Residue replacements in an antibody Fv against a thioredoxin domain-containing protein

The target is a thioredoxin domain-containing protein from Micrococcales, possibly a single domain of it: MDLMTPAGAEHPVVAELGITPGTAATFVQLSSRFCRPCRAAHQVLERVAATTPGVVHVDVDVSDHLALGERLDVRATPTVLVLDADGVERARVVGAPTFAQARAAVAALSTR

The starting Fv, numbered sequentially along each chain, is: VH: QVQLQESGPGLVKPSETLSLTCTVSGFSINDYSWHWVRQAPGKGLEWLGVIFILGNTRYNTPFTSRLTISVDTSKNQFSLKLSSVTAADTAVYYCARNDLTYLDHWGQGTLVTVSS VL: EIVLTQSPDFQSVTPKEKVTITCRASQSVRTNLHWYQQKPDQSPKLLIKHASTLESGIPSRFSGSGSGTDFTLTINSLEAEDAATYYCQQHYSLLWTFGQGTKLEIK

Predicted structure:
Amino acid sequence: MDLMTPAGAEHPVVAELGITPGTAATFVQLSSRFCRPCRAAHQVLERVAATTPGVVHVDVDVSDHLALGERLDVRATPTVLVLDADGVERARVVGAPTFAQARAAVAALSTR
Amino acid sequence: QVQLQESGPGLVKPSETLSLTCTVSGFSINDYSWHWVRQAPGKGLEWLGVIFILGNTRYNTPFTSRLTISVDTSKNQFSLKLSSVTAADTAVYYCARNDLTYLDHWGQGTLVTVSS
Amino acid sequence: EIVLTQSPDFQSVTPKEKVTITCRASQSVRTNLHWYQQKPDQSPKLLIKHASTLESGIPSRFSGSGSGTDFTLTINSLEAEDAATYYCQQHYSLLWTFGQGTKLEIK
């Protein structure tokens, strides 16, 4: 957010991490080492990506990329950025989403 | 501050491989993405490719079969290899740091001439 | 590929004048359009990011505007040191492209 352009612009994480946005949604998960909720979030989001066409999940361990974590203002892990097909951040979840919450986030993008 | 310095041979023979290294100082290479851009004499800037934080790469379409970009973390360096060069590859080669979607730090550039 | 077309290719300018350079994208890049200045025999330097945000240390006589496909770089009250070539740059689908450049020379 601090590094983002005005509202409606592609999130800088797309270019920072070389992400091809999913046609339905992209979940960018910011994780750390030794983080049980991060593992839970990973399993949920991998399952959503595997079962929902056009959904991409990328999990980044910011423990290996401390300056990146600082530039993205990552203060808690997991943090999940929800991007639309244009790579625009539409939602941000701090903590591990449930499967129902992650699916609802994808559905919300298609109604807009 | 962040400094980038290109190094490598200034003269390369046709059909050989152009090889350049960018040395990064004042910052860890692991925290950004890194680009190569070139400029033929009297011409504009041409984007060649990028290596992203996670080690994946993207190359500009004309170069996908000839270009390799790689990182040596232990030396805080990233490199360019361009195979099968011709005179059309004569240019000043720049390395650059990616911040967001723009290139905020550039090396000073090194001229590579492709000639027999 | 998104093509960026700058106008003009070249302009001879007088100090103190207002100078306008345009960049047109072949499809929308929203505000993900950046400007660079390259003085003779120097590396390019980031000037404006995200269409309108000045990079730190850039004089306030420089400004940028636009979104979508049509973008403008403006130099209010040109200085002699502003003689340079200016490039716009965008990112789309993990590909970076530059405009062909606009060269400004002092009369």

All structures and binding changes described here are computational predictions, not experimental observations.

Problem, round 1. Does light-chain L94G weaken the interaction between the binder and the target?

Solution. No, the predicted interaction is essentially unaffected. Leu94, in CDR-L3, rests against target Gly18 and Ile19, whereas glycine has no side chain and keeps no lasting contact. Elsewhere, heavy-chain Arg58 gains a hydrogen bond to the target's Gly18 backbone, and heavy-chain Asp99 loses its salt bridge to target Arg71. Gains and losses may cancel. The starting design remains the reference, meaning the best so far, on which each replacement is made and judged.

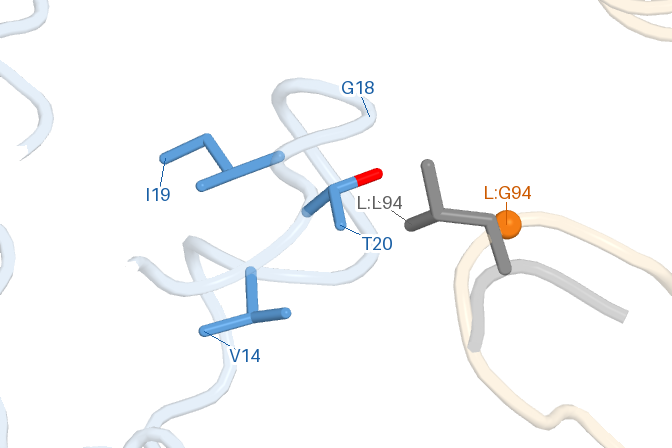
Light-chain L94G, with the old side chain in gray, the new residue in orange, and target Val14, Gly18, Ile19 and Thr20 in blue. Throughout, dashed lines are the polar contacts of just the one model drawn; the description keeps to bonds found in a majority of the models.

Problem, round 2. Does light-chain H91S compromise recognition of the target?

Solution. Yes, recognition is predicted to suffer. His91, in CDR-L3, lies against Ala15 in a target helix. Serine is probably too short to reach that methyl group, but the variant cannot be placed reliably on the target, so its contacts are unknown.

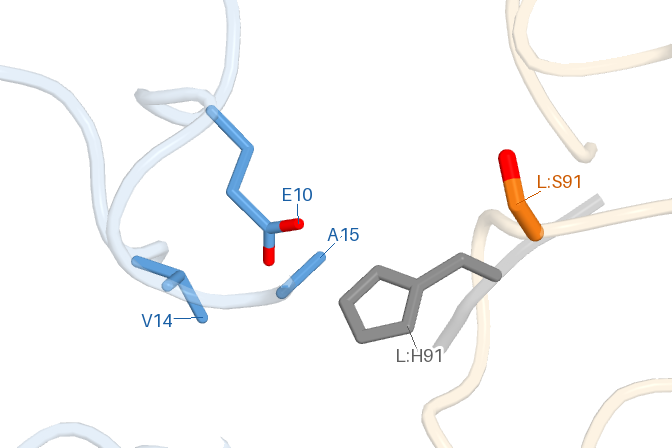
Light-chain H91S with target Glu10, Val14 and Ala15.

Problem, round 3. If you try heavy-chain D31F, what outcome for binding do you anticipate?

Solution. A predicted decline. Asp31, in CDR-H1, nestles against target His65 and Ala67, hydrogen-bonds to the backbone of Leu66 and Ala67, and bonds to Arg71 through its own backbone. The variant's binding mode is uncertain. A small carboxylate suits the exposed backbone at the start of a helix, and a phenyl ring presumably cannot take over that role.

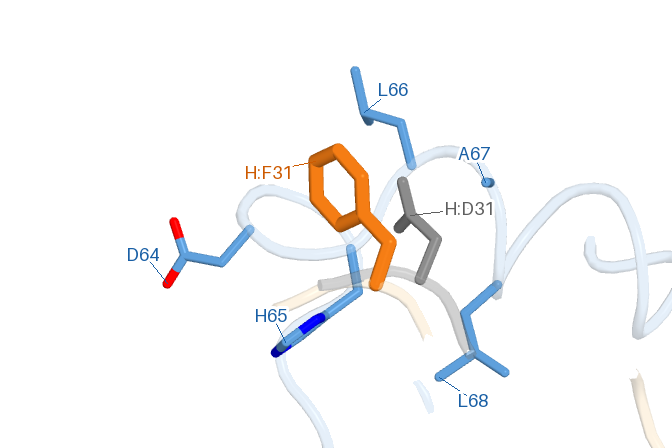
Heavy-chain D31F with target Asp64 through Leu68.

Problem, round 4. Does binding survive heavy-chain F52W intact?

Solution. No, modelled binding weakens. Phe52, in CDR-H2, covers target Ala15, Leu17 and Gly18, where a helix gives way to a loop. Tryptophan is also aromatic, but its larger ring may not fit there. No dependable structure of the variant complex is available to confirm this.

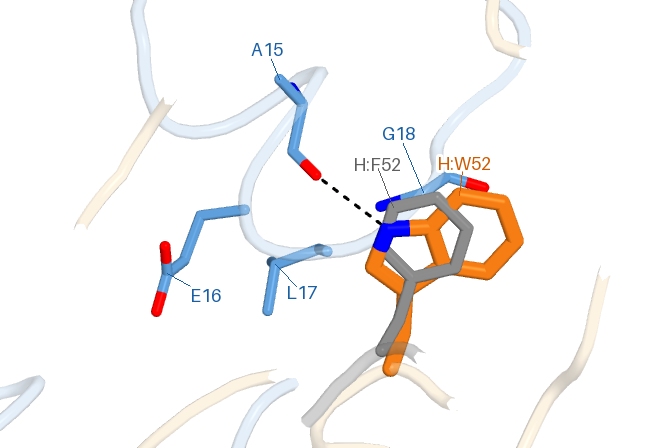
Heavy-chain F52W with target Ala15 through Gly18.

Problem, round 5. In which direction does heavy-chain S33E push binding?

Solution. Downward, according to the prediction. Ser33, in CDR-H1, hydrogen-bonds to the backbone of target Glu16. How the variant sits is unclear, but glutamate is longer, lacks serine's hydroxyl donor and could bring a negative charge near Glu16, any of which might hurt.

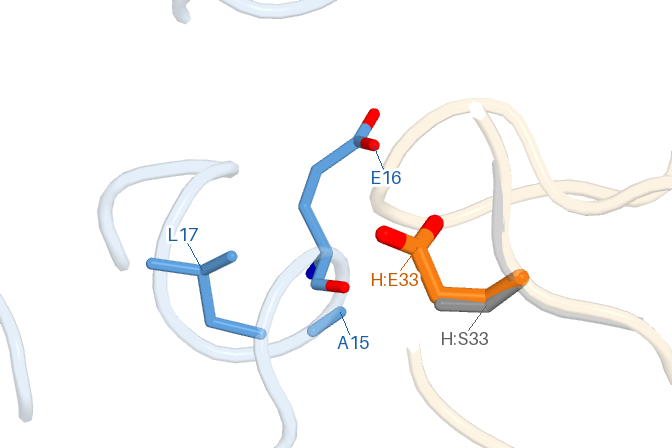
Heavy-chain S33E, overlaid on the reference pose, with target Ala15, Glu16 and Leu17.

Problem, round 6. Is binding impaired by heavy-chain F52R?

Solution. Yes, it is computed to be impaired. The ring against target Ala15, Leu17 and Gly18 becomes a flexible, charged side chain, and no trustworthy arrangement emerges. Those three residues offer no countercharge, so burying arginine against them is likely to be costly.

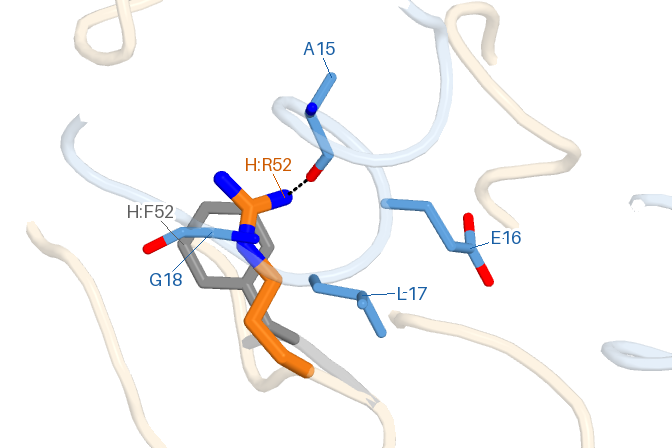
Heavy-chain F52R with target Ala15 through Gly18.

Problem, round 7. Does heavy-chain F52L weaken the interaction with the target?

Solution. Yes, it weakens the predicted interaction. Leucine's contacts cannot be assigned with confidence. Since it is nonpolar like phenylalanine, hydrophobicity alone seems insufficient: the target surface at Ala15, Leu17 and Gly18 may need a flat ring of the original size.

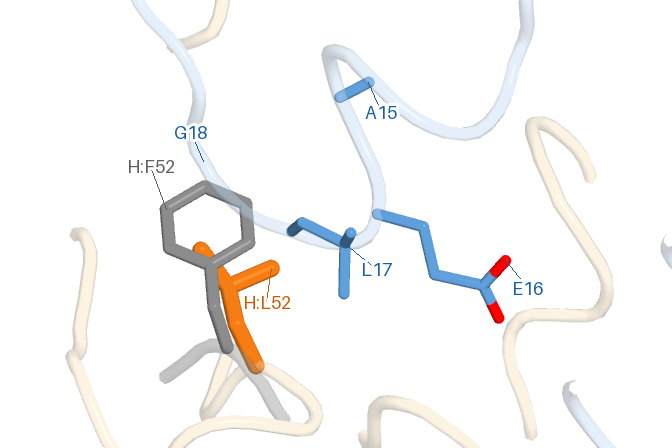
Heavy-chain F52L with target Ala15 through Gly18.

Problem, round 8. Does light-chain L95Q compromise recognition of the target?

Solution. No, predicted recognition improves. Neither leucine nor glutamine at this CDR-L3 position touches the target consistently, so contacts do not explain the gain. An indirect effect of the polar side chain on loop shape is possible. The reference now carries light-chain L95Q.

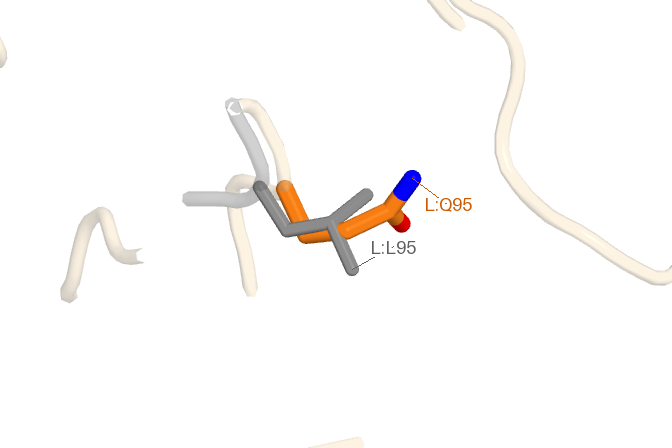
Light-chain L95Q, with no target residue near enough to be drawn.

Problem, round 9. If you try light-chain H91Y, what do you expect for binding?

Solution. A decline in computed binding. In the current reference, His91 only grazes target Glu10 and Ala15, and tyrosine grazes Glu10 alone. Heavy-chain Ile53 gains packing against target Glu16, but heavy-chain Ser33 loses its hydrogen bond to that residue's backbone. The larger ring may shift the interface. With serine also unfavorable, histidine's intermediate size may suit the position.

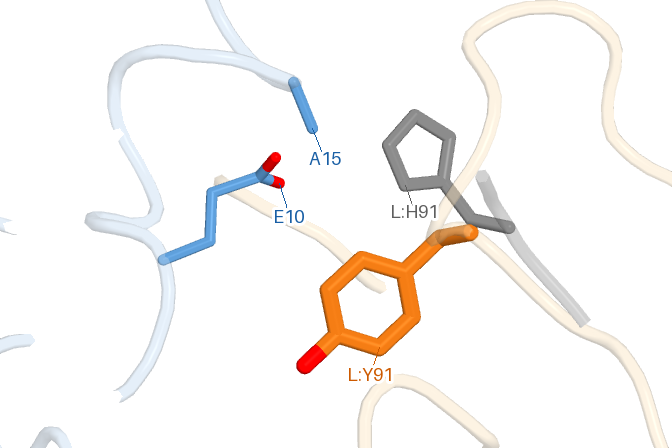
Light-chain H91Y with target Glu10 and Ala15.

Problem, round 10. Does binding survive heavy-chain F52Q intact?

Solution. No, it is predicted to weaken greatly. Phe52 sits against target Leu17 and Gly18 in the reference, while the variant has no reliable placement. Glutamine gives up both the ring shape and the nonpolar surface, which may account for the size of the loss.

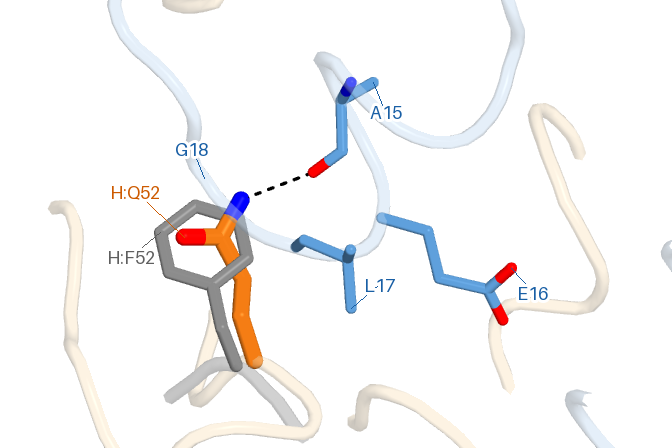
Heavy-chain F52Q with target Ala15 through Gly18.

Problem, round 11. In which direction does light-chain L94M push binding?

Solution. Downward, as modelled. Leu94 leans on target Gly18, and the geometry with methionine is uncertain. Because glycine is tolerated in round 1, lost leucine packing is an unlikely full explanation. The longer methionine may be hard to accommodate beside this target loop.

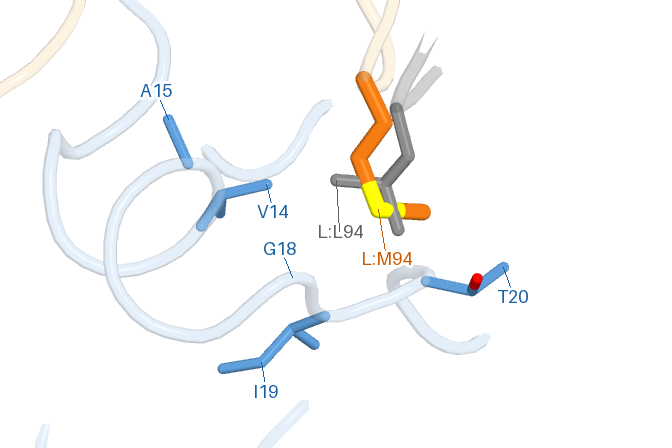
Light-chain L94M with target Val14, Ala15, Gly18, Ile19 and Thr20.

Problem, round 12. Is binding impaired by heavy-chain N98S?

Solution. Yes, predicted binding is impaired. Asn98, in CDR-H3, just brushes target Ala15, and serine holds no steady contact at all. Shortening a polar side chain already at the limit of its reach probably takes it out of range.

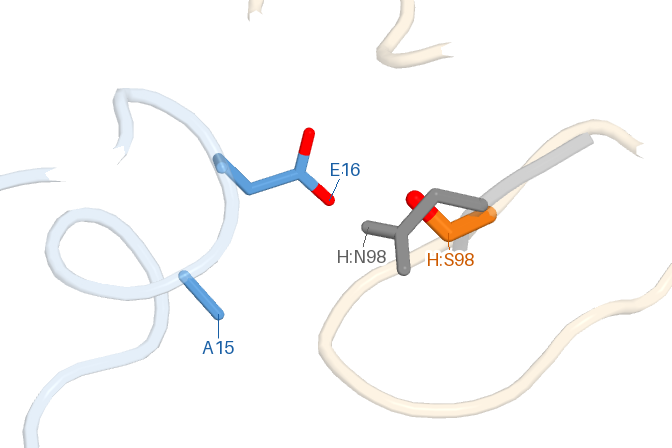
Heavy-chain N98S with target Ala15 and Glu16.

Problem, round 13. Does heavy-chain Y32I weaken the interaction with the target?

Solution. Yes, the computed interaction is weaker. Tyr32, in CDR-H1, presses against Arg71 in a target helix, whereas isoleucine makes only glancing contact with Arg71 and Glu16. A broad aromatic face likely supports arginine better than a short, branched side chain can.

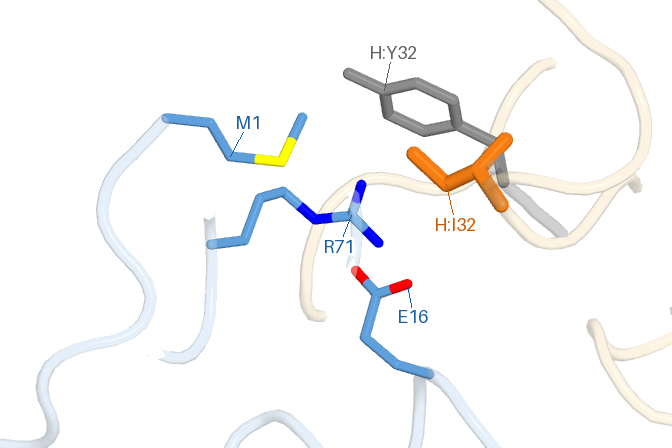
Heavy-chain Y32I with target Met1, Glu16 and Arg71.

Problem, round 14. Does heavy-chain N98Q compromise recognition of the target?

Solution. No, recognition is predicted to improve. Where asparagine hardly reaches target Ala15, glutamine hydrogen-bonds to its backbone. The extra methylene appears to bring the amide within range, consistent with the decline for the shorter serine. Heavy-chain Ile53 also gains packing against target Glu16, and light-chain His91 gains a hydrogen bond to target Glu10. Heavy-chain N98Q joins light-chain L95Q in the reference.

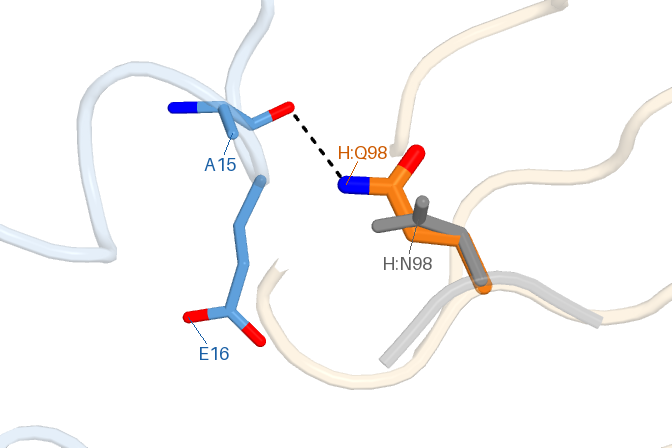
Heavy-chain N98Q with target Ala15 and Glu16.

Problem, round 15. If you try heavy-chain N56Y, what outcome for binding do you anticipate?

Solution. A predicted decline. Asn56, in CDR-H2, hydrogen-bonds to the backbone of target Leu17 and Gly18. Tyrosine loses these bonds and merely skims Leu17, while heavy-chain Leu54 loses its packing against target His65. A compact amide seems to match this stretch of backbone better than a bulky ring.

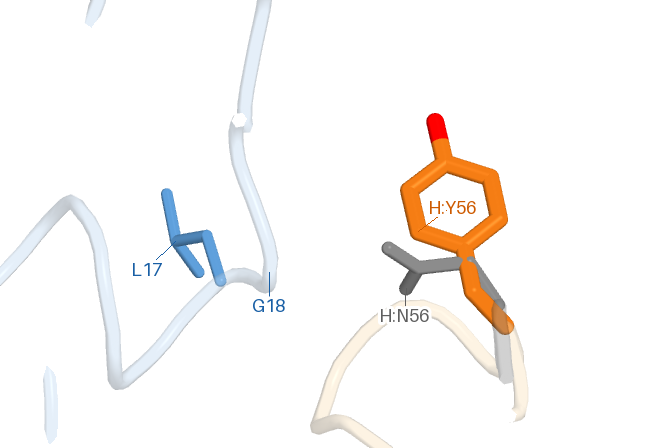
Heavy-chain N56Y with target Leu17 and Gly18.

Problem, round 16. Does binding survive heavy-chain L100E intact?

Solution. Yes, and modelled binding improves. At this CDR-H3 position, glutamate keeps leucine's packing against target Pro12, and its backbone forms a hydrogen bond to target Glu16 that is present at the start but absent from the reference. Heavy-chain Asp31 gains a bond to the target's Leu68 backbone. In exchange, light-chain Arg30 loses its bond to the target's Gly8 backbone, and light-chain His91 loses its bond to target Glu10 and its packing against Ala15. The benefit may come from the interface settling differently, since the new charge has no evident partner. Heavy-chain L100E enters the reference.

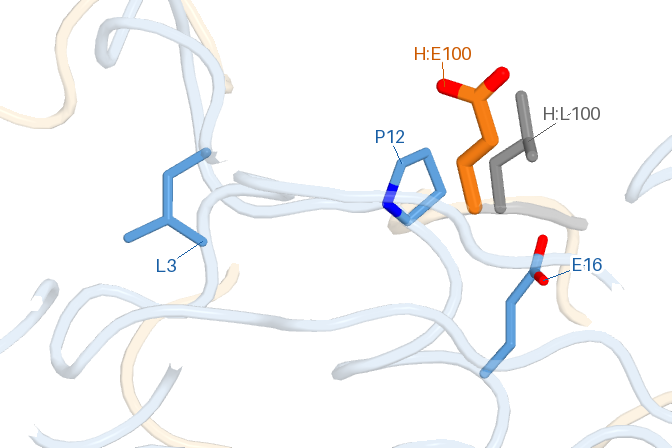
Heavy-chain L100E with target Leu3, Pro12 and Glu16.

Problem, round 17. In which direction does heavy-chain D99L push binding?

Solution. Upward, according to the prediction. In the reference, Asp99 of CDR-H3 sits close to the similarly charged target Glu16 and no longer shows its initial salt bridge to Arg71. Leucine removes the charge and lies against Arg71. Relief of repulsion and added packing may both contribute, and this round cannot separate them. The reference takes on heavy-chain D99L.

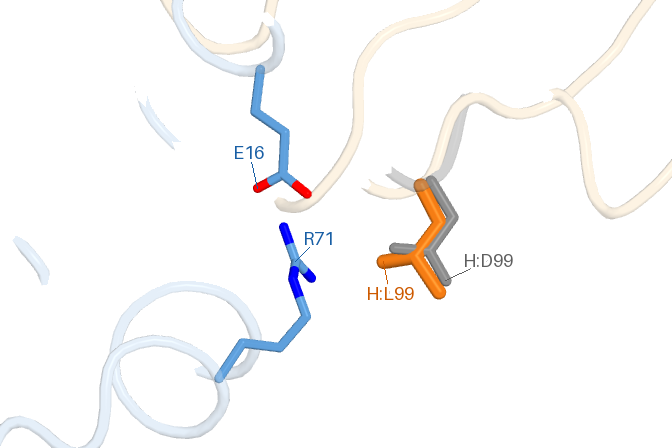
Heavy-chain D99L with target Glu16 and Arg71.

Problem, round 18. Is binding impaired by heavy-chain E100N?

Solution. No, predicted binding is preserved. Like glutamate, asparagine rests against target Pro12 and bonds through its backbone to target Glu16. This suggests that the gain over leucine does not require a negative charge. The reference keeps Glu100.

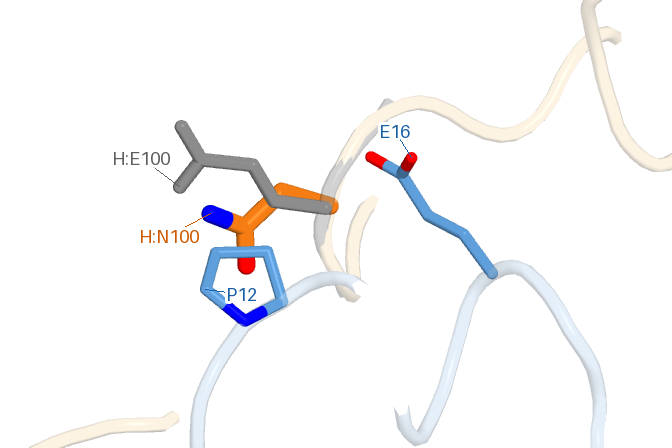
Heavy-chain E100N with target Pro12 and Glu16.

The best design overall carries heavy-chain N98Q+D99L+L100E and light-chain L95Q. It is predicted to bind far better than the starting design, and its interface is modelled with confidence. Its sequence is: VH: QVQLQESGPGLVKPSETLSLTCTVSGFSINDYSWHWVRQAPGKGLEWLGVIFILGNTRYNTPFTSRLTISVDTSKNQFSLKLSSVTAADTAVYYCARQLETYLDHWGQGTLVTVSS VL: EIVLTQSPDFQSVTPKEKVTITCRASQSVRTNLHWYQQKPDQSPKLLIKHASTLESGIPSRFSGSGSGTDFTLTINSLEAEDAATYYCQQHYSLQWTFGQGTKLEIK

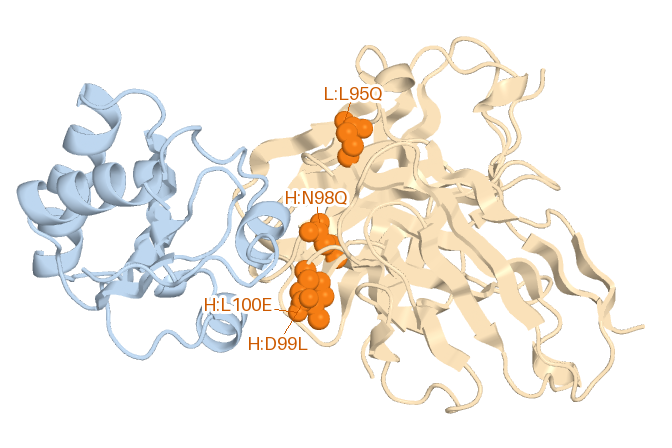
The whole final complex, with the target in pale blue, the binder in pale orange and side chains that differ from the start as orange spheres.

The predictions favor a binder whose heavy chain grips two target regions, Pro12 to Gly18 and His65 to Arg71. Much of the recognition goes to the target's backbone and calls for polar side chains of suitable length: heavy-chain Asp31 for target Leu66 to Leu68, Ser33 for Glu16, Asn56 for Leu17 and Gly18, and Gln98 for Ala15.

Around those bonds, the predictions favor closely fitted packing. Heavy-chain Phe52 outperforms every alternative tried, with Ile53 and Leu54, both untested, adding nonpolar contact beside it. Target Arg71 is best served by aromatic Tyr32 and uncharged Leu99 of the heavy chain, and heavy-chain position 100 does about equally well with glutamate or asparagine. In the light chain, His91 and Gln95 are preferred despite little or no direct contact in the final design, and position 94 accepts leucine or glycine.

The predictions argue against bulky residues at heavy-chain positions 31 and 56, glutamate at 33, a shorter side chain at 98, exchanging the rings at 32 and 52, and a negative charge at 99 beside target Glu16. They also disfavor serine or tyrosine at light-chain position 91 and methionine at light-chain position 94.